# Fitting a nanobody to an acyl carrier protein

One serine stands out on an acyl carrier protein: it anchors the arm that holds the growing acyl chain. Our target is an acyl carrier protein from Hyphomicrobiales, and the binder is a nanobody that sits beside that serine.

Target sequence: MTDETTLIPEISDVLESVTNKRVELSPEMNIVNDLGLDSIAVMNFCMALEDRFDISIPLNDMASVVTVADLANTIETLRSNA

Starting nanobody: QVQLQESGGGLVQPGGSLRLSCAASGSISMAASLGWYRQPPGKQREWVATIIAFSGTNYADSVKGRFAISRDNAKNTVYLQMNDLKPEDTAVYYCNADYRGVESWGQGTQVTVSS

Predicted starting complex, target first:
Amino acid sequence: MTDETTLIPEISDVLESVTNKRVELSPEMNIVNDLGLDSIAVMNFCMALEDRFDISIPLNDMASVVTVADLANTIETLRSNA
Amino acid sequence: QVQLQESGGGLVQPGGSLRLSCAASGSISMAASLGWYRQPPGKQREWVATIIAFSGTNYADSVKGRFAISRDNAKNTVYLQMNDLKPEDTAVYYCNADYRGVESWGQGTQVTVSS
Repeated sequence: MTDETTLIPEISDVLESVTNKRVELSPEMNIVNDLGLDSIAVMNFCMALEDRFDISIPLNDMASVVTVADLANTIETLRSNA
Repeated sequence: QVQLQESGGGLVQPGGSLRLSCAASGSISMAASLGWYRQPPGKQREWVATIIAFSGTNYADSVKGRFAISRDNAKNTVYLQMNDLKPEDTAVYYCNADYRGVESWGQGTQVTVSS
């Protein structure tokens, strides 16, 4: 069973694959403010997340996503419902 | 494939403001690039503004400081706030979504800036 604590390291792996830098993510980190992504990196990160987890993340599911924990919960829900 | 529908166009005086809306029917991925283009009379369609995941925005030089792109993720809706409008902003405005190279376009909404 996957929960948000196991997904956060996988999200970190995806972020590293896009940025070529290791950032240790914590649940409370703010996606917009704390990850340091430029526009190109953001697009690549979003696509890499969908590819890594074999999902499509609807924009309306992102309405309340602010933190890494929020993103992890959203991904877990989408994987479980797939 | 999403269907996009623009609204909010109209006739406005120079210096006025309009807000365009683009509603999507169907699911849009967070990985999609969303934006606005415009086609002035007798000219080719030109890029205006883009918004990507996590609120990254970019603008054509001709509209910077006057236009603002935004979106409401819960409603799958993209907005273009147009301020300090000029006659050269007269065009049909199109909403666009680009997901991994696959584009969707709205049918356009007319904006006319004239005294």

Both chains are numbered sequentially, with no antibody numbering scheme. The serine is the target's Ser39, and the site continues along a greasy helix face (Val42, Met43, Cys46, Met47) to the acidic Glu50 and Asp51, with Ile57, Leu59 and Met62 alongside. All structures and effects here come from comparing computed models, and none is measured. Each step makes replacements in the nanobody and is judged against the best design so far.

1. What do Gly56Ile and Asn58Asp do in CDR2? Predicted affinity increases, and both are kept. Gly56 has no steady contact, whereas isoleucine rests against the target's Val42. Position 58 makes no lasting contact before or after, so the new hydrophobic packing is the likelier cause, though the pair is not separated.

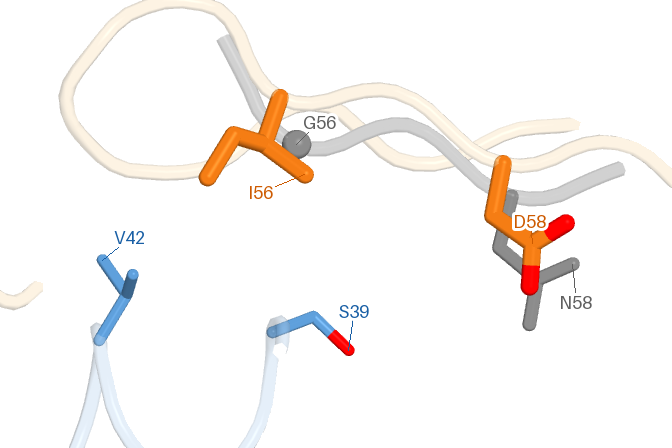
Gly56Ile and Asn58Asp near the target's Ser39 and Val42, with old side chains gray, new ones orange and target residues blue. The close-ups each come from a single predicted structure, whose polar contacts are dashed; some don't hold up in repeat predictions, and the text doesn't count them.

2. How does Ser33Thr fare in CDR1? It is predicted to be tolerated, with no real gain, so serine stays. Both side chains only graze the target's Met43.

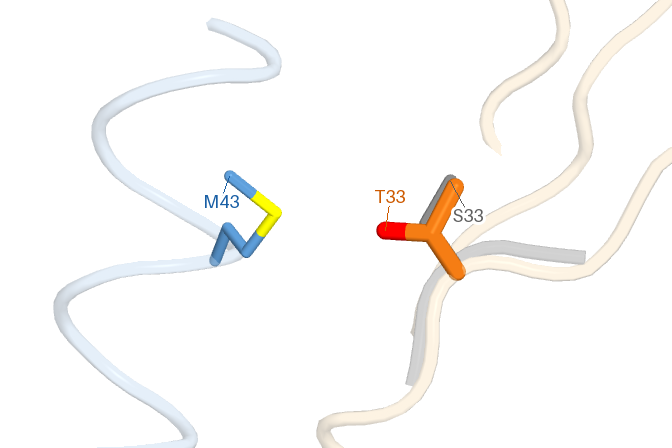
Ser33Thr beside the target's Met43.

3. What follows from Ile52Val in CDR2? Predicted affinity is higher, and valine is carried forward. It keeps the target's Ser39 and Val42 but gives up Met43 in this model. The nanobody's Met30 now reaches the target's Leu49 and its Ile56 reaches Ser39, while its Asn73 leaves Leu59. The smaller side chain may let its neighbours settle closer.

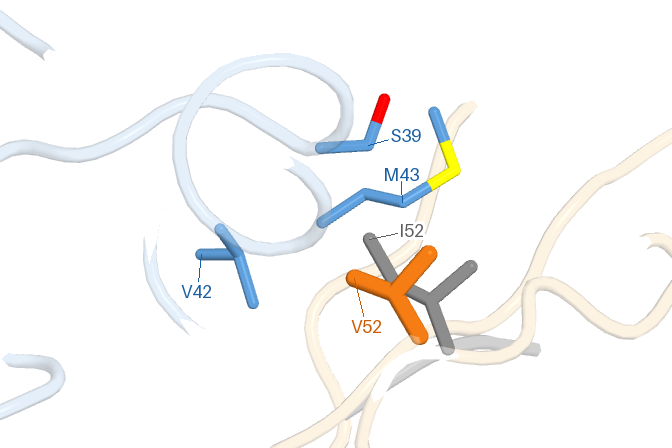
Ile52Val with the target's Ser39, Val42 and Met43.

4. What about Ser29Phe with Leu34Lys in CDR1? Predicted affinity is far lower. Phenylalanine lies against the target's Ser56 and Ile57 but cannot make serine's hydrogen bond to Glu50. Lysine, like leucine, only skims the target's Leu59, and it puts a charge where a nanobody normally has a core residue. Either could be responsible.

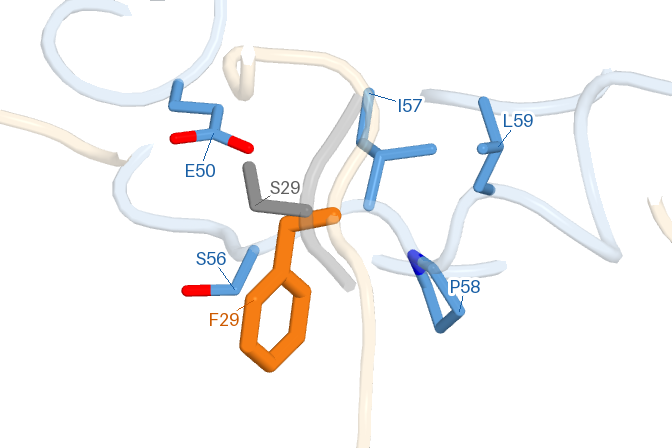
Ser29Phe among the target's Glu50, Ser56, Ile57, Pro58 and Leu59.

5. How do Ser29Val and Met30Tyr work together in the same loop? They are predicted to be very damaging. Valine also forfeits the hydrogen bond to the target's Glu50. Tyrosine keeps most of methionine's contacts but misses the target's Leu49, and the nanobody's Ala31 comes off Met47.

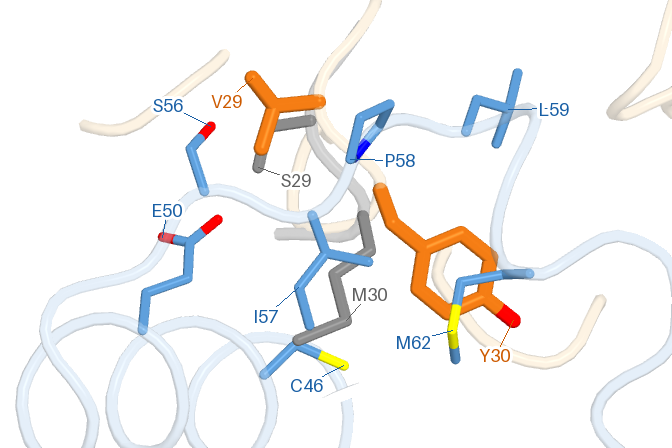
Met30Tyr and Ser29Val with the target's Cys46, Glu50, Ile57, Leu59 and Met62.

6. What happens with Tyr99Trp and Arg100Pro in CDR3? Predicted affinity decreases. Tyr99 hydrogen-bonds to the target's Glu50, while tryptophan finds no steady partner. Proline still touches the target's Met47, but arginine's salt bridges to Glu50 and Asp51 are gone, as is its hydrogen bond to the Met47 backbone. Leaving that acidic patch without its CDR3 partners probably explains the loss.

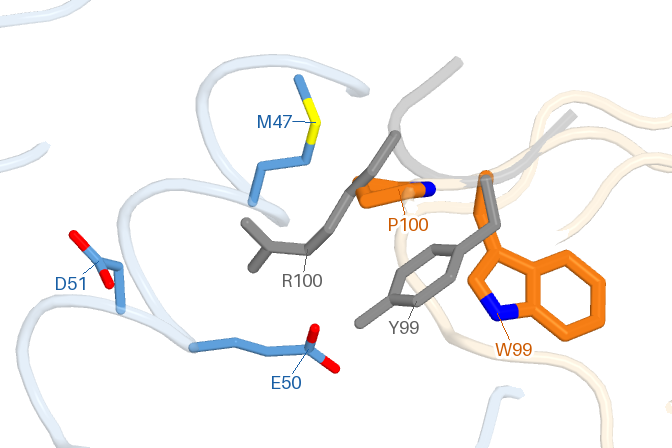
Arg100Pro and Tyr99Trp facing the target's Met47, Glu50 and Asp51.

7. Where do Phe54Leu and Ile56Met take CDR2? Predicted affinity falls steeply. Phe54 lies against the target's Ile31, Val42 and Met62, and leucine exchanges Met62 for Val32. Methionine at 56 leaves the target's Val32 and adds Leu37 and Asp38, while the nanobody's Val52 loses Val42. Both replacements are hydrophobic, so shape seems to matter here too.

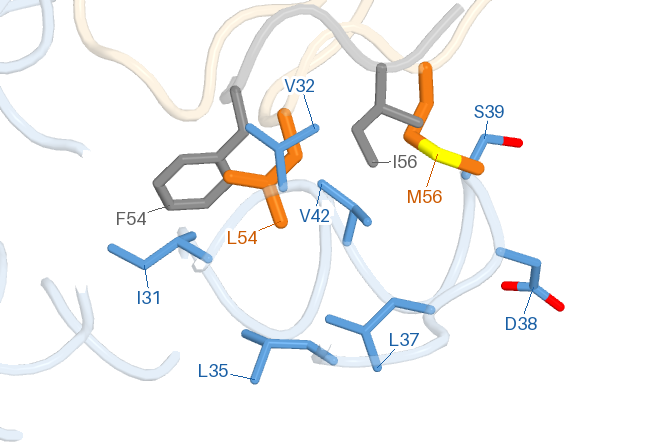
Phe54Leu and Ile56Met with the target's Ile31, Val32, Leu37, Asp38, Ser39 and Val42.

8. What is the effect of Ile28Val in CDR1 with Phe54Ser? The pair is predicted to be severely damaging, and the nanobody can no longer be placed reliably. Valine trims a side chain that rested on the target's Leu59, while serine removes a whole ring from a hydrophobic patch. The second is the more drastic change, but no new contacts can be read to confirm its role.

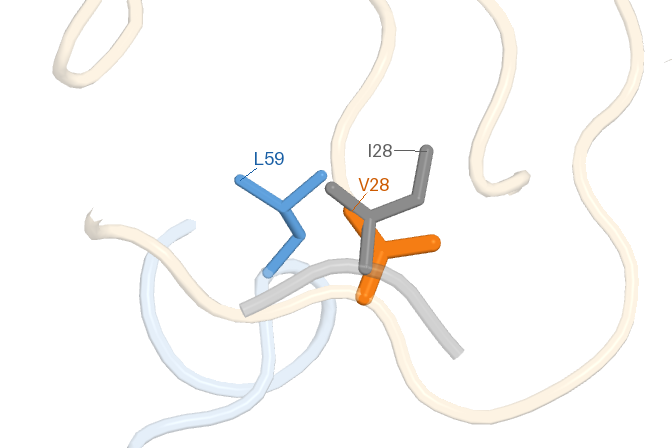
Ile28Val beside the target's Leu59.

9. And Ser27Asn in CDR1 with Phe54Tyr? Predicted affinity is much lower, again with no trustworthy binding arrangement. Ser27 only brushes the target's Pro58, whereas Phe54 sits among nonpolar side chains. An added hydroxyl may be unwelcome there, though the asparagine cannot be cleared.

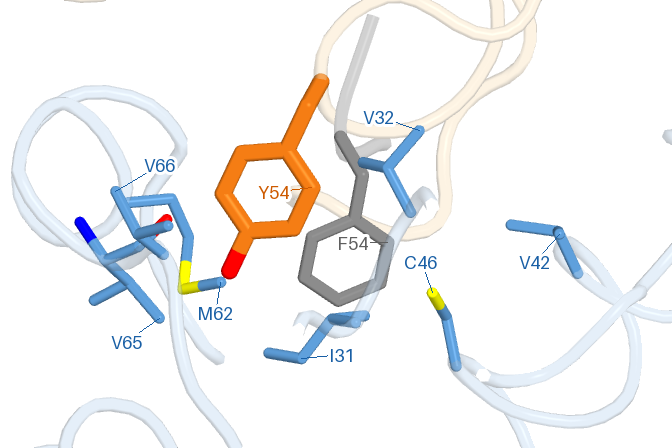
Phe54Tyr among the target's Ile31, Val32, Val42, Cys46 and Met62.

10. What comes of Ser33Gly with Thr50Leu in CDR2? They are predicted to be advantageous, and both join the best design so far. Ser33, by now resting on the target's Met43, becomes a glycine that scarcely meets it. Leucine just reaches the target's Ser39, where threonine had no steady contact. The nanobody's Asn73 gains Asn60 and its Ile56 loses Val42, but these small shifts do not clearly explain the gain.

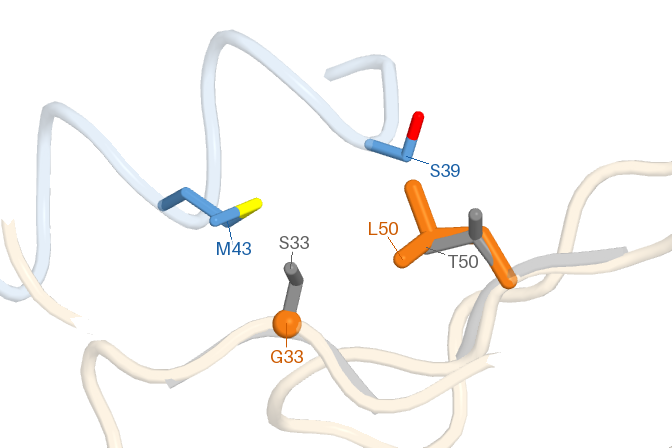
Ser33Gly and Thr50Leu near the target's Ser39 and Met43.

11. How does CDR1 respond to Ala31Gly and Gly33Asp? Predicted affinity decreases sharply. Alanine's methyl group fits against the target's Cys46 and Met47, which glycine hardly reaches. Aspartate presses on the target's Met43, bringing negative charge to a greasy spot on an acidic protein. Both are plausible costs.

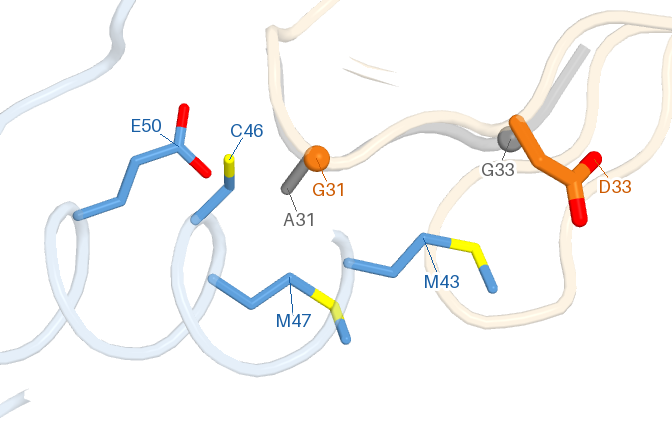
Ala31Gly and Gly33Asp with the target's Met43, Cys46, Met47 and Glu50.

12. What does Ile28His change? Predicted affinity is about the same, and isoleucine stays. Histidine preserves both the packing on the target's Leu59 and the backbone hydrogen bond to it. That bond needs no particular side chain, which may explain the tolerance.

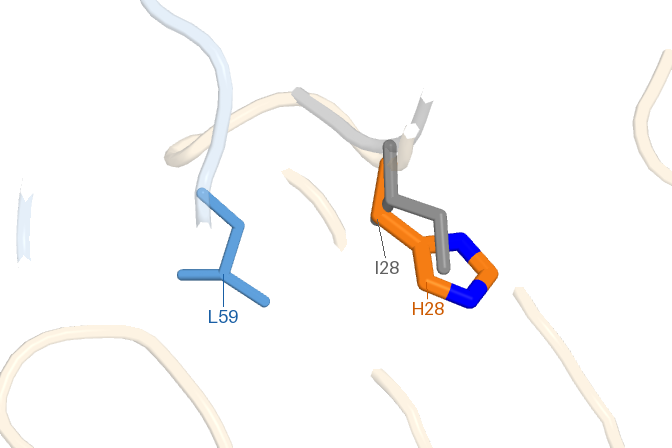
Ile28His against the target's Leu59.

13. How does Asp98Ile play out in CDR3? It is predicted to be highly damaging. Aspartate barely meets the target's Met43, while isoleucine packs against Met43 and Met47, but the whole nanobody shifts. Its Ile28 loses the backbone bond to Leu59, its Ser29 the bond to Glu50, and its Met30 the contact with Cys46. The new contacts apparently cannot repay that disruption of CDR1.

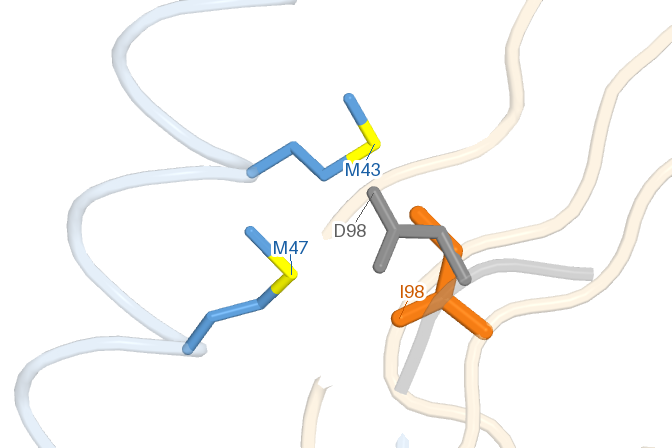
Asp98Ile with the target's Met43 and Met47, the old binder laid onto the new pose.

14. What does Met30Tyr do alone? Predicted affinity is far lower, so this replacement is costly even without Ser29Val. Tyrosine retains the backbone bond to the target's Ile57 but loses Cys46 and Leu49. The nanobody's framework residues Arg71 and Asn73 also let go of Asn60. A rigid ring probably cannot follow the recess as flexible methionine does.

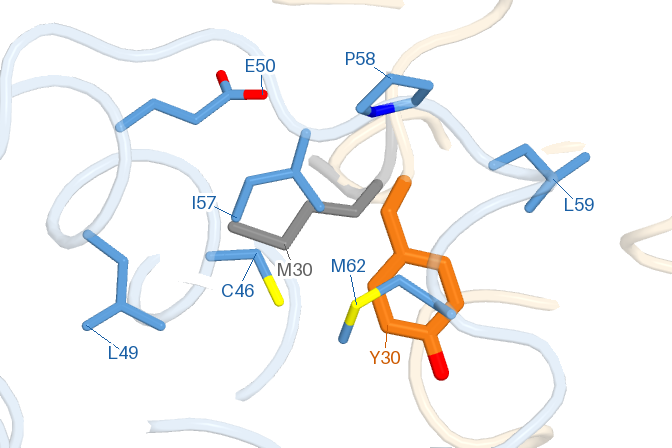
Met30Tyr among the target's Cys46, Leu49, Ile57, Leu59 and Met62.

15. What about Arg100Gly on its own? Predicted affinity drops a long way. Glycine gives up the salt bridges to the target's Glu50 and Asp51, the hydrogen bond to Met47 and most of the packing there. The nanobody's Ile28, Ser29 and Met30 lose the same contacts as in step 13, suggesting that arginine also helps hold CDR1 in position.

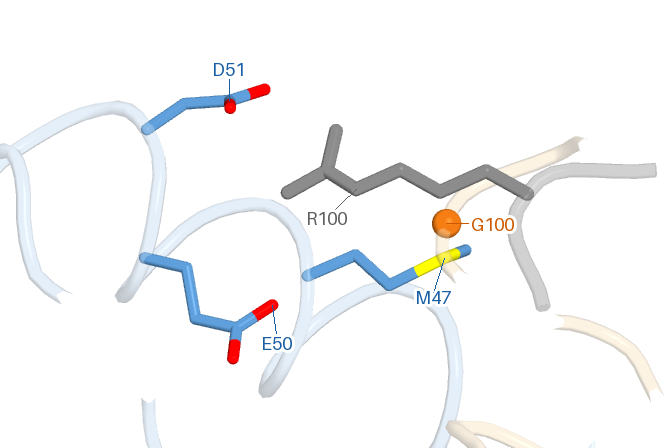
Arg100Gly opposite the target's Met47, Glu50 and Asp51.

16. How do Gly33Pro and Asp58Tyr fare? Together they are predicted to be strongly damaging. Proline packs on the target's Met43, and tyrosine turns a glancing contact with Ser39 into packing and a hydrogen bond to its backbone. However, the nanobody's Met30 loses Leu59, its Val52 loses Ser39 and its Phe54 trades Val42 for Cys46. The added bulk may unseat these established contacts.

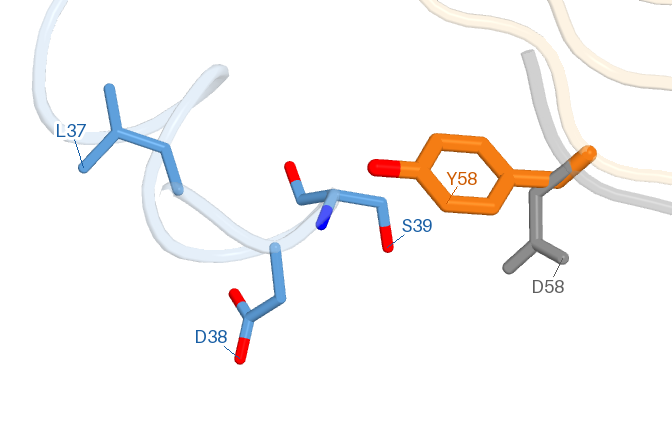
Asp58Tyr near the target's Leu37, Asp38 and Ser39.

17. What happens with Met30Trp? Predicted affinity is lower. Tryptophan keeps all of methionine's partners and adds the target's Glu50 and Leu71, yet the nanobody's Arg71 and Asn73 release Asn60, as they do in step 14. A bulky ring may fill this recess at the expense of the fit next door.

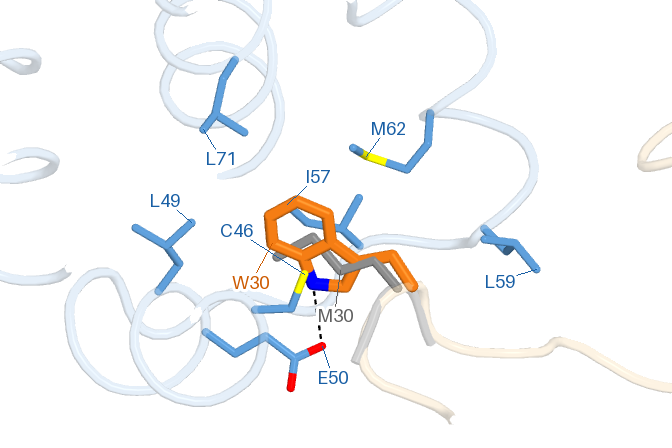
Met30Trp with the target's Cys46, Leu49, Glu50, Ile57, Leu59, Met62 and Leu71.

The best design overall is the one from step 10, carrying Ser33Gly, Thr50Leu, Ile52Val, Gly56Ile and Asn58Asp. Its interface is modelled with confidence, and its predicted affinity is far higher than at the start.

Final nanobody: QVQLQESGGGLVQPGGSLRLSCAASGSISMAAGLGWYRQPPGKQREWVALIVAFSITDYADSVKGRFAISRDNAKNTVYLQMNDLKPEDTAVYYCNADYRGVESWGQGTQVTVSS

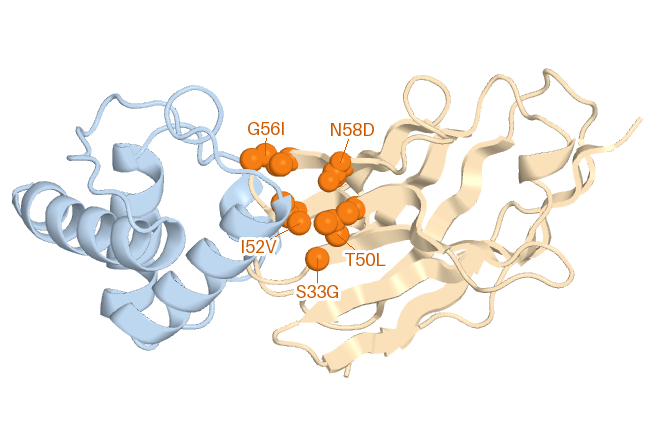
The final complex, with the target pale blue, the binder pale orange and side chains that differ from the start as orange spheres.

So what does this target want? In CDR1, the predictions favor a flexible Met30 in the recess formed by the target's Cys46, Leu49, Ile57, Leu59 and Met62, with backbone hydrogen bonds from binder positions 28 and 30. Position 28 accepts isoleucine or histidine. At the acidic patch, they favor a positively charged Arg100, supported by the hydroxyls of Ser29 and Tyr99.

Over the hydrophobic face, the favored binder has a small Ala31 and Gly33, a compact Val52, an aromatic Phe54 and a branched Ile56, though only the valine is tested alone. The predictions argue against rings at 30, isoleucine at 98 and removing the arginine at 100. Evidence from paired replacements also cautions against changing Ser29 or Phe54, or putting aspartate or proline at 33. Extra contacts are best avoided when they displace the ones already holding the nanobody in place.